Target, the mRNA interferase RelE/StbE from Chromatiaceae: MAHYQLKLHKDAAKFLRSLPARMRDRVRDKLDMLMDNPHDMQRLDVKPMVGENGLWRLRVGSIRLIYEVQEHYLVIYVVTAGNRGDVYKKRG

Starting minibinder: MSEKEKKQKKEFDKLLEKLAKLDPEKAKEYKEARDVLFGDENGKKPKSVFLVDEDIGVYVKPGSDPNEFIENLKKLIEKLQ

Here is the predicted structure of the unmutated complex.
Amino acid sequence: MAHYQLKLHKDAAKFLRSLPARMRDRVRDKLDMLMDNPHDMQRLDVKPMVGENGLWRLRVGSIRLIYEVQEHYLVIYVVTAGNRGDVYKKRG
Amino acid sequence: MSEKEKKQKKEFDKLLEKLAKLDPEKAKEYKEARDVLFGDENGKKPKSVFLVDEDIGVYVKPGSDPNEFIENLKKLIEKLQ
């Protein structure tokens, strides 16, 4: 099976490092599933972002991660991460 | 821990020692990653960490391939020398 690597923008990584341990554990569990299948709509709350070519959104409680899947390199790149309203403001 | 993993840990620790002389704060971050990859001195592993290397974040989890992070360490040390 293909196995994706996870890379993140530095600010997304810093945000995720700052989360309380319980929430960070939840995000970690979902990211492990994402790395197995980045489009797994059955196990994960993911969907493509309308109007944003190639971008997807993963929701974990109040946390949103905006990511892109670079299929040629088998890389998931997390462009931004934040609480619900904040992540869309950065993109908008 | 396998013989391959023991060799990887030895190489990682050698590079970490070099990094500690060049950039002690970054060495602390890579020490956290080392503990996730190989376990701390008591054999206990943290669940995972997010490592920031210049402009990129990297997710380090138990079972991650140590070679990727060894290569990152080599590049960082080369840059700082």

All structures and binding effects described here are computed, not measured.

## Mutant 1: G57D+Y59I

In the binder's second strand, G57 forms a backbone hydrogen bond with target L8, while Y59 rests against target L6, R28 and M35 and hydrogen-bonds to D32. What does G57D+Y59I do?

It brings a predicted loss against the starting design, which remains the baseline. No reliable binding arrangement emerges. Crowding the strand with a charge or removing the aromatic ring could each be responsible.

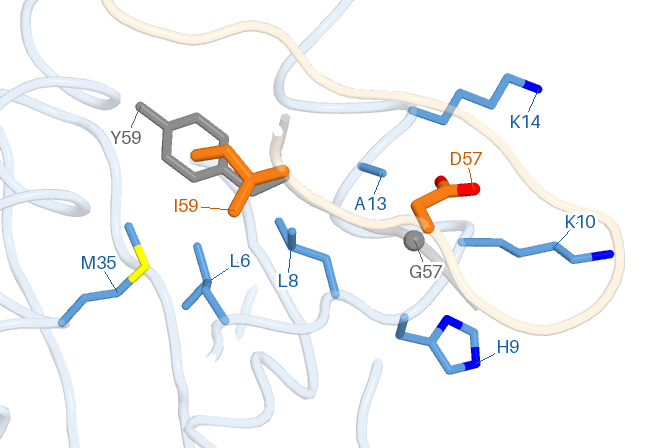
G57D+Y59I near target L6, L8 and M35, with old side chains gray, new ones orange and target residues blue. Here and below, any dashes link polar atoms that lie close in one sampled model; the description keeps to bonds found in a majority of the models.

## Mutant 2: G57S+Y59S

G57S+Y59S puts small, polar serines at the same two positions, facing target L8 and the patch around target L6 and M35. How do they fare?

The pair is predicted to be damaging, and the binder's placement is again uncertain. Serine probably cannot cover the surface that tyrosine does, though the two substitutions cannot be judged separately.

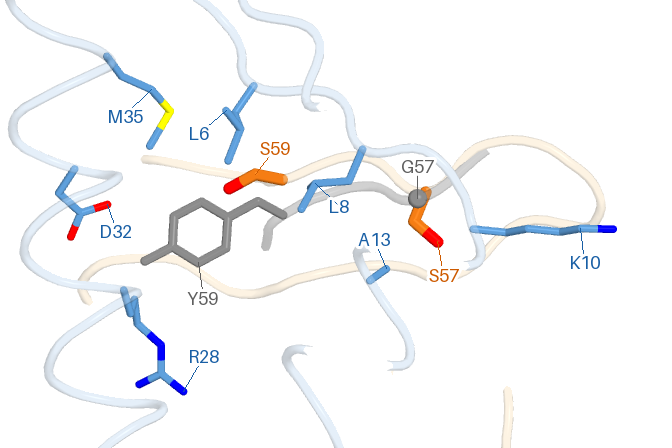
G57S+Y59S beside target L6, L8, R28, D32 and M35.

## Mutant 3: S48L

The binder's loop residue S48 only grazes target R28. Does S48L make a difference?

It is predicted to be tolerated, and the baseline stands. Leucine lies against target R28, and binder D55 gains a backbone hydrogen bond with target K10. Binder E32 loses its salt bridge to target R17, however, and binder F50 leaves target R24. These changes may cancel out.

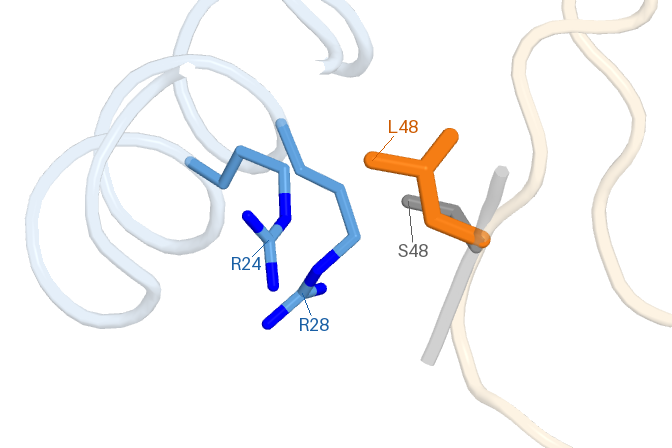
S48L with target R24 and R28.

## Mutant 4: F50L

F50, in the binder's first strand, nestles among target L8, L16, R17, R24 and L31, and its backbone hydrogen-bonds to R17. What follows from F50L?

Predicted binding hardly changes, and phenylalanine stays. Leucine keeps the hydrogen bond but packs only against target A13. Other contacts rearrange: salt bridges to target K10 and R17 disappear, while binder Y59 gains a backbone bond with target L6. A fairly large hydrophobic side chain apparently suffices here.

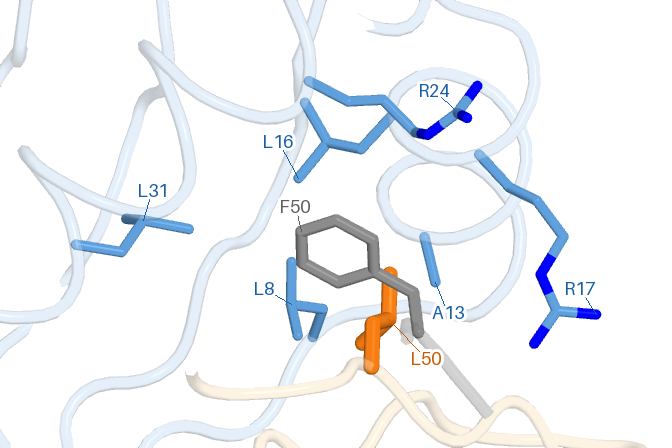
F50L among target L8, A13, L16, R17, R24 and L31.

## Mutant 5: G57A

Binder G57 meets target L8 through its backbone alone. What happens when G57A adds a methyl group?

The result is a predicted gain, and G57A enters the baseline. Alanine keeps the backbone bond and also packs against target L8. Binder D55 and Y59 gain backbone bonds with target K10 and L6, respectively, although some contacts with target K14, R17 and R24 lapse. Alanine is less flexible than glycine and probably steadies the pairing between the binder and target strands.

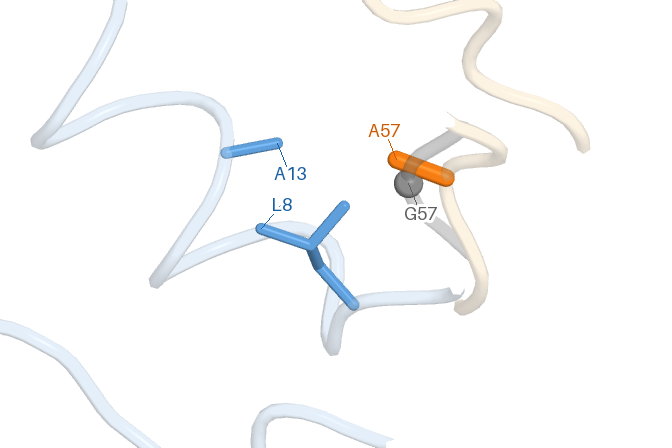
G57A next to target L8 and A13.

## Mutant 6: V58L

The next binder residue, V58, leans on target K7. How does V58L compare?

It is predicted to be advantageous and is carried forward with G57A. Leucine still touches target K7, while binder I56 loses that contact and binder K47 and F50 lose packing with target R28 and A13, respectively. The contacts do not explain the gain.

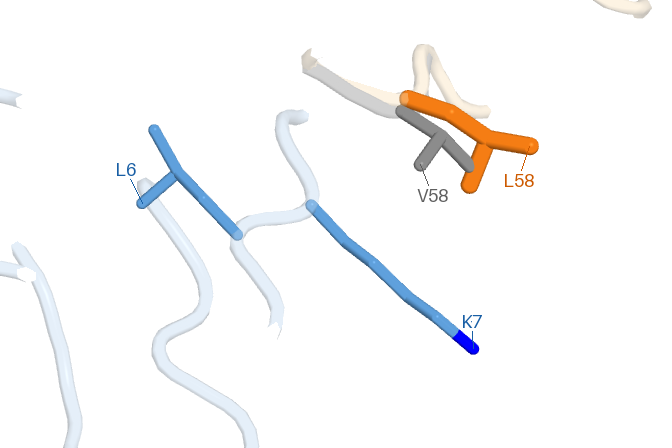
V58L alongside target L6 and K7.

## Mutant 7: F50V

Binder F50 now sits against target L8, L16, R17 and L31. What is the effect of F50V?

A large predicted loss follows. Valine merely brushes target A13 and R17, and binder S48 loses its backbone hydrogen bond to target R28. Leucine is tolerated in the starting design, so the likely problem is valine's shorter reach or its branching close to the backbone.

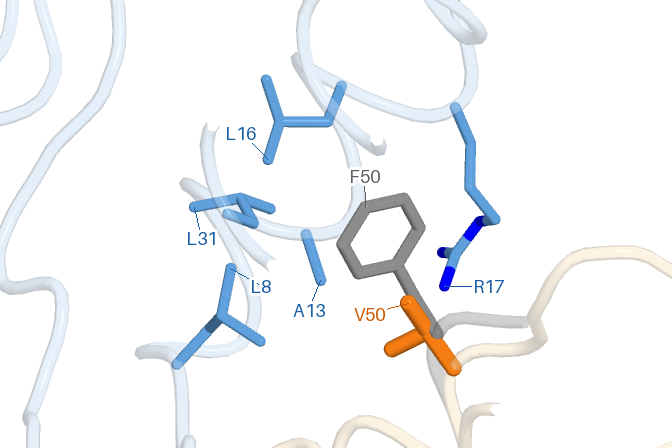
F50V amid target L8, A13, L16, R17 and L31.

## Mutant 8: K47P+A57F

The binder's loop residue K47 forms a salt bridge with target D25, and binder A57 bonds to and packs against target L8. What comes of K47P+A57F?

The combination is predicted to be severely damaging and yields no dependable complex. Phenylalanine may be too bulky for the paired strands, while proline removes a charge and constrains the loop. Either could contribute.

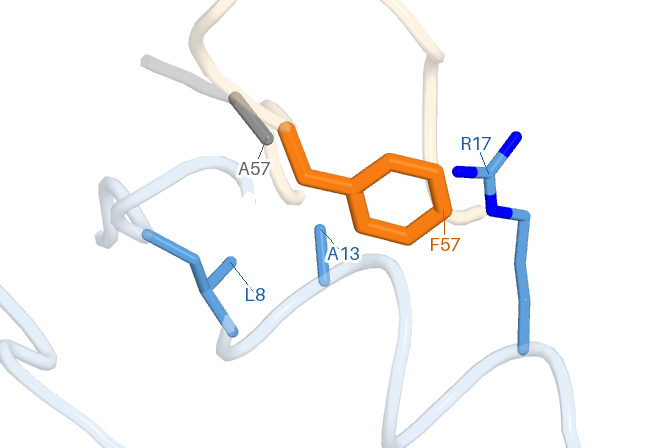
A57F near target L8, A13 and R17.

## Mutant 9: A57V

The methyl group of binder A57 touches target L8. How does the interface respond to A57V alone?

The predicted loss is large, with no trustworthy bound position. Valine generally suits strands, so the likely cause is lack of space: this site seems to admit a methyl group but not a branched side chain.

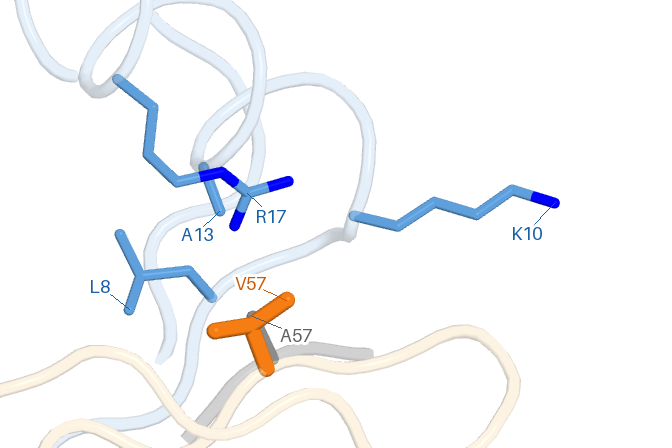
A57V with target L8, K10, A13 and R17.

## Mutant 10: K47S+F50Q

Binder K47 pairs with target D25, and binder F50 covers target L8, L16, R17 and L31. What if both become polar and uncharged, in K47S+F50Q?

This is predicted to be highly damaging, and the binder cannot be placed reliably. Glutamine's amide is probably a poor match for the target's leucines, though the missing lysine charge may also matter.

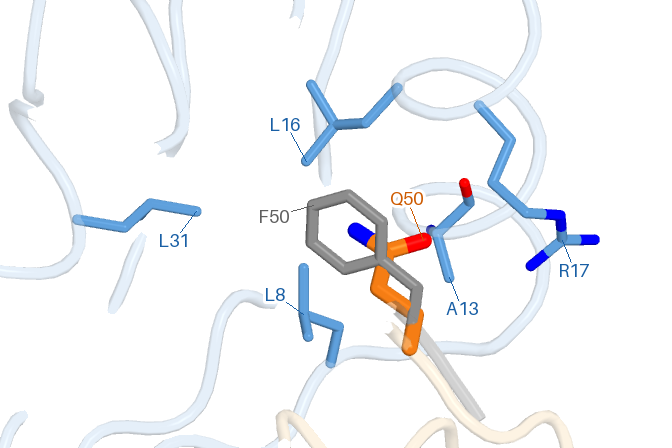
F50Q beside target L8, L16, R17 and L31.

## Mutant 11: E68K

E68, in the binder's third helix, lies against target Q5. Does reversing its charge with E68K matter?

The reversal is predicted to be tolerated, leaving the baseline as it is. Lysine makes only glancing contact with target Q5, and the other contacts hold. This position appears to contribute little.

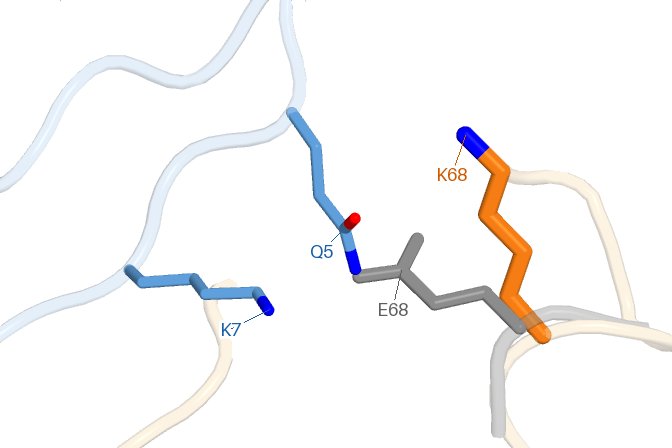
E68K near target Q5 and K7.

## Mutant 12: F50L+A57V

Binder F50 and A57 both touch target L8, with F50 also reaching target L16, R17 and L31. What results when F50L+A57V shrinks one and enlarges the other?

The mutant shows a large predicted loss and has no credible binding arrangement. It resembles A57V alone, suggesting that a smaller residue at binder position 50 does not make room for valine at 57.

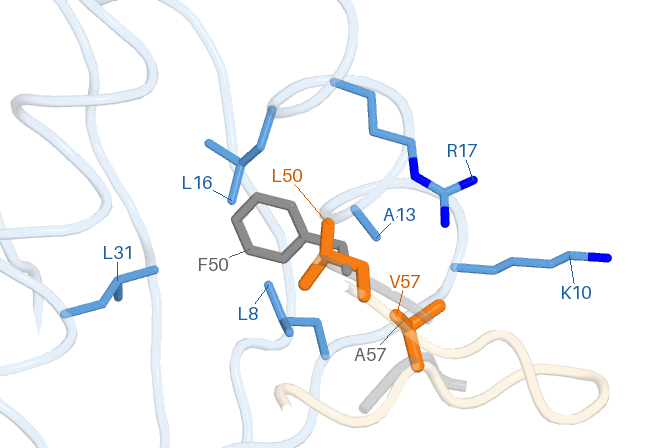
F50L+A57V among target L8, A13, L16, R17 and L31.

## Mutant 13: D55E+N72R

The binder's loop residue D55 holds target K10 through a backbone hydrogen bond and a salt bridge. N72, in its third helix, has no steady target contact. How does D55E+N72R fare?

The pair gives a predicted gain, and both substitutions join the baseline. E55 keeps both links and adds packing against target K10, while R72 makes no lasting contact. Binder K47, F50 and V52 gain packing with target R28, A13 and K10, respectively, and binder A57 loses its packing with target L8. Glutamate's extra length may fit the lysine better, but neither substitution is tested alone.

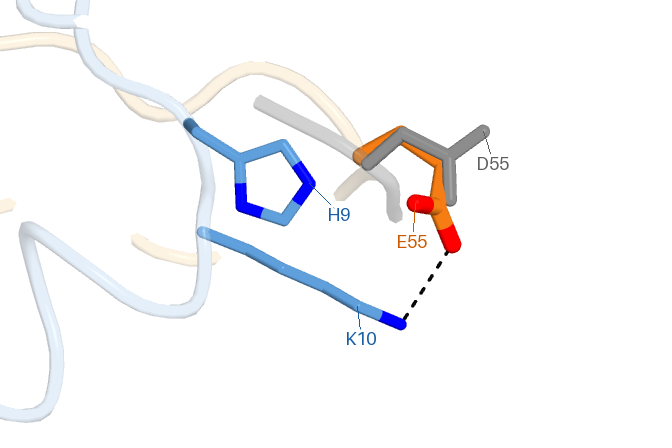
D55E next to target H9 and K10.

## Mutant 14: V52T

Binder V52 rests in a loop against target K10, K14 and R17. What does the similarly shaped threonine of V52T do?

It is predicted to be strongly damaging. Threonine only skims target R17, binder E29 loses its salt bridge to that arginine, and binder I56 leaves target K7 and Y77. Lysine and arginine have hydrocarbon stems beneath their charged tips, and these probably favor valine's methyl over a hydroxyl.

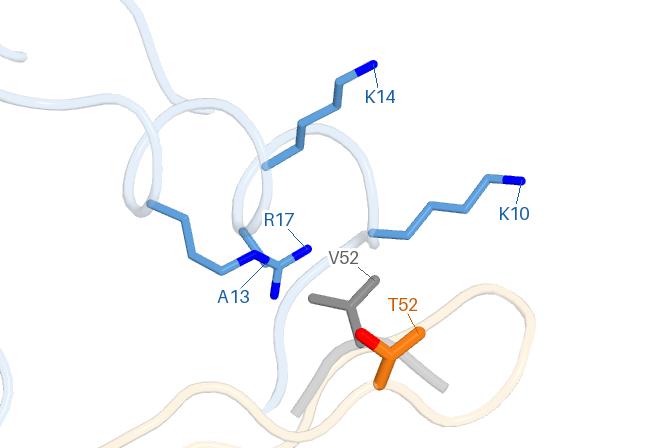
V52T with target K10, A13, K14 and R17.

## Mutant 15: K47L+E54R

Binder K47 forms a salt bridge with target D25 and lies against the like-charged target R28. Binder E54 scarcely reaches target K10. What is the outcome of K47L+E54R?

There is a large predicted loss. L47 has no salt bridge and only brushes target R28, R54 stays marginal, and binder V52 loses its packing with target K10, K14 and R17. Either the missing bridge or a new positive charge near this basic patch could be the cause.

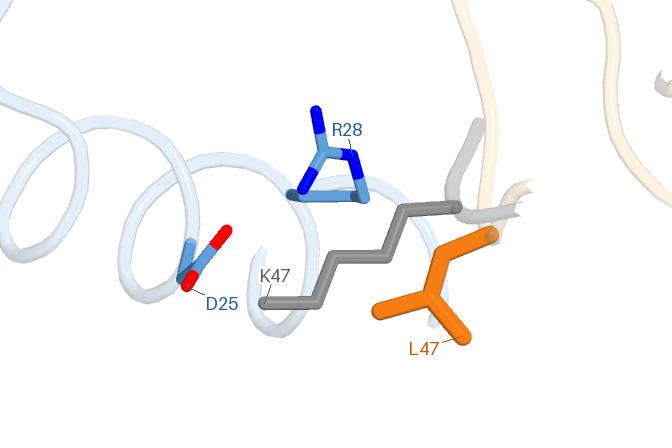
K47L beside target D25 and R28.

## Mutant 16: K61R

The binder's loop residue K61 touches target M35. How does K61R, which keeps the charge, compare?

It is predicted to be damaging. Arginine retains target M35 and adds a salt bridge with target D32, but binder F50, V52 and I56 lose contact with target A13, K10 and K7, respectively. The new bridge may come at the expense of fit elsewhere.

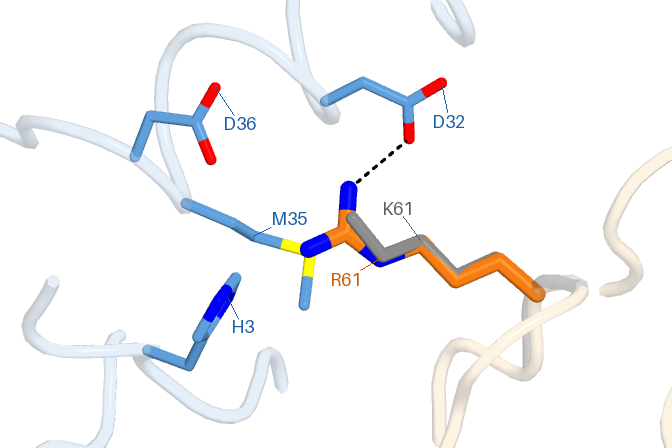
K61R near target H3, D32, M35 and D36.

## Mutant 17: S48N

Binder S48 now hydrogen-bonds to target R28 through both backbone and side chain. What does S48N change?

A large loss is predicted. Asparagine keeps only the backbone bond, and binder E29, F50 and V52 lose contacts with target R17, A13 and K10, respectively. Serine's hydroxyl seems well placed in this baseline. The starting design lacks that bond, which may be why it tolerates leucine.

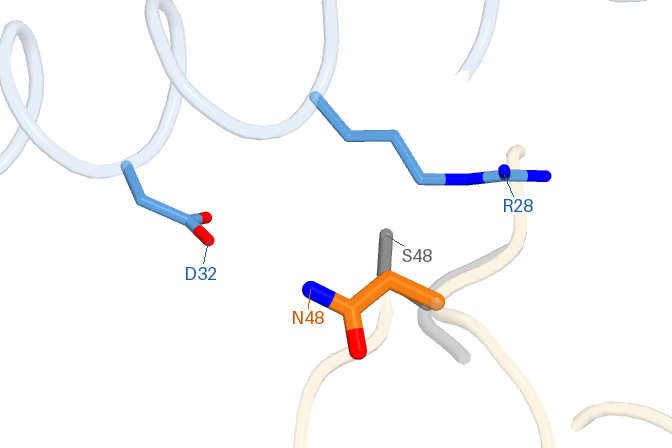
S48N with target R28 and D32.

## Mutant 18: F50Q

Binder F50 contacts target L8, A13, L16, R17 and L31, with a backbone hydrogen bond to R17. What does F50Q do on its own?

It is predicted to be severely damaging, with no convincing complex even though binder K47 is retained. Together with the leucine and valine mutants, this suggests that the site needs both hydrophobicity and reach.

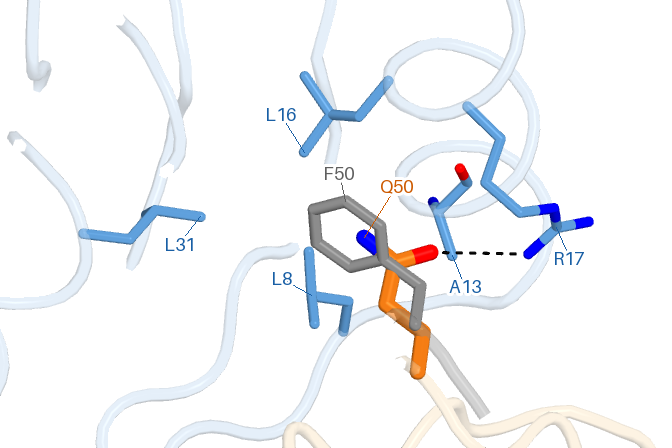
F50Q amid target L8, A13, L16, R17 and L31.

## The design and its interface

The best design overall is G57A+V58L+D55E+N72R, with a confidently modelled interface and a large predicted gain over the start.

Final sequence: MSEKEKKQKKEFDKLLEKLAKLDPEKAKEYKEARDVLFGDENGKKPKSVFLVDEEIALYVKPGSDPNEFIERLKKLIEKLQ

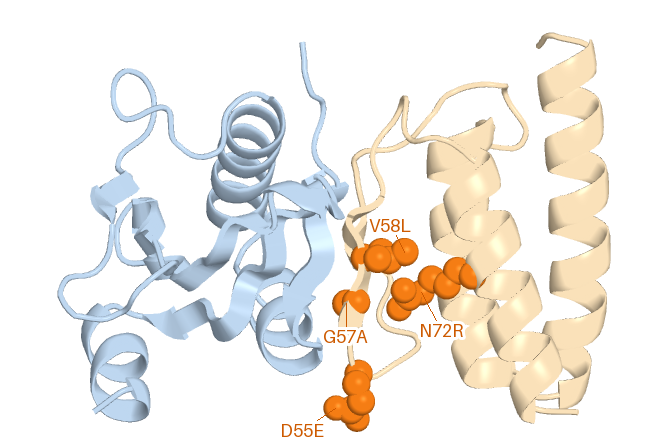
The final complex, with the target pale blue, the binder pale orange and side chains that differ from the start as orange spheres.

The predictions favor a binder whose Y59, A57 and E55 pair backbone to backbone with target L6, L8 and K10. Binder position 57 does best with alanine, and 58 prefers leucine to valine beside target K7. Binder Y59 covers target L6, L31 and M35 and hydrogen-bonds to D32, though it is never varied alone.

They also favor a large hydrophobic side chain at binder position 50, facing the target's leucine patch, and nonpolar valine at 52, against target K10, K14 and R17. Around these, the favored design sets binder K47 against target D25, binder S48 against target R28, and an acidic residue at 55 against target K10. Binder position 68 accepts either charge.

The substitutions to avoid, by these predictions, are branched or bulky residues at binder position 57, short or polar ones at 50, threonine at 52 and asparagine at 48. An added salt bridge, as with K61R, need not improve predicted binding when packing elsewhere is lost.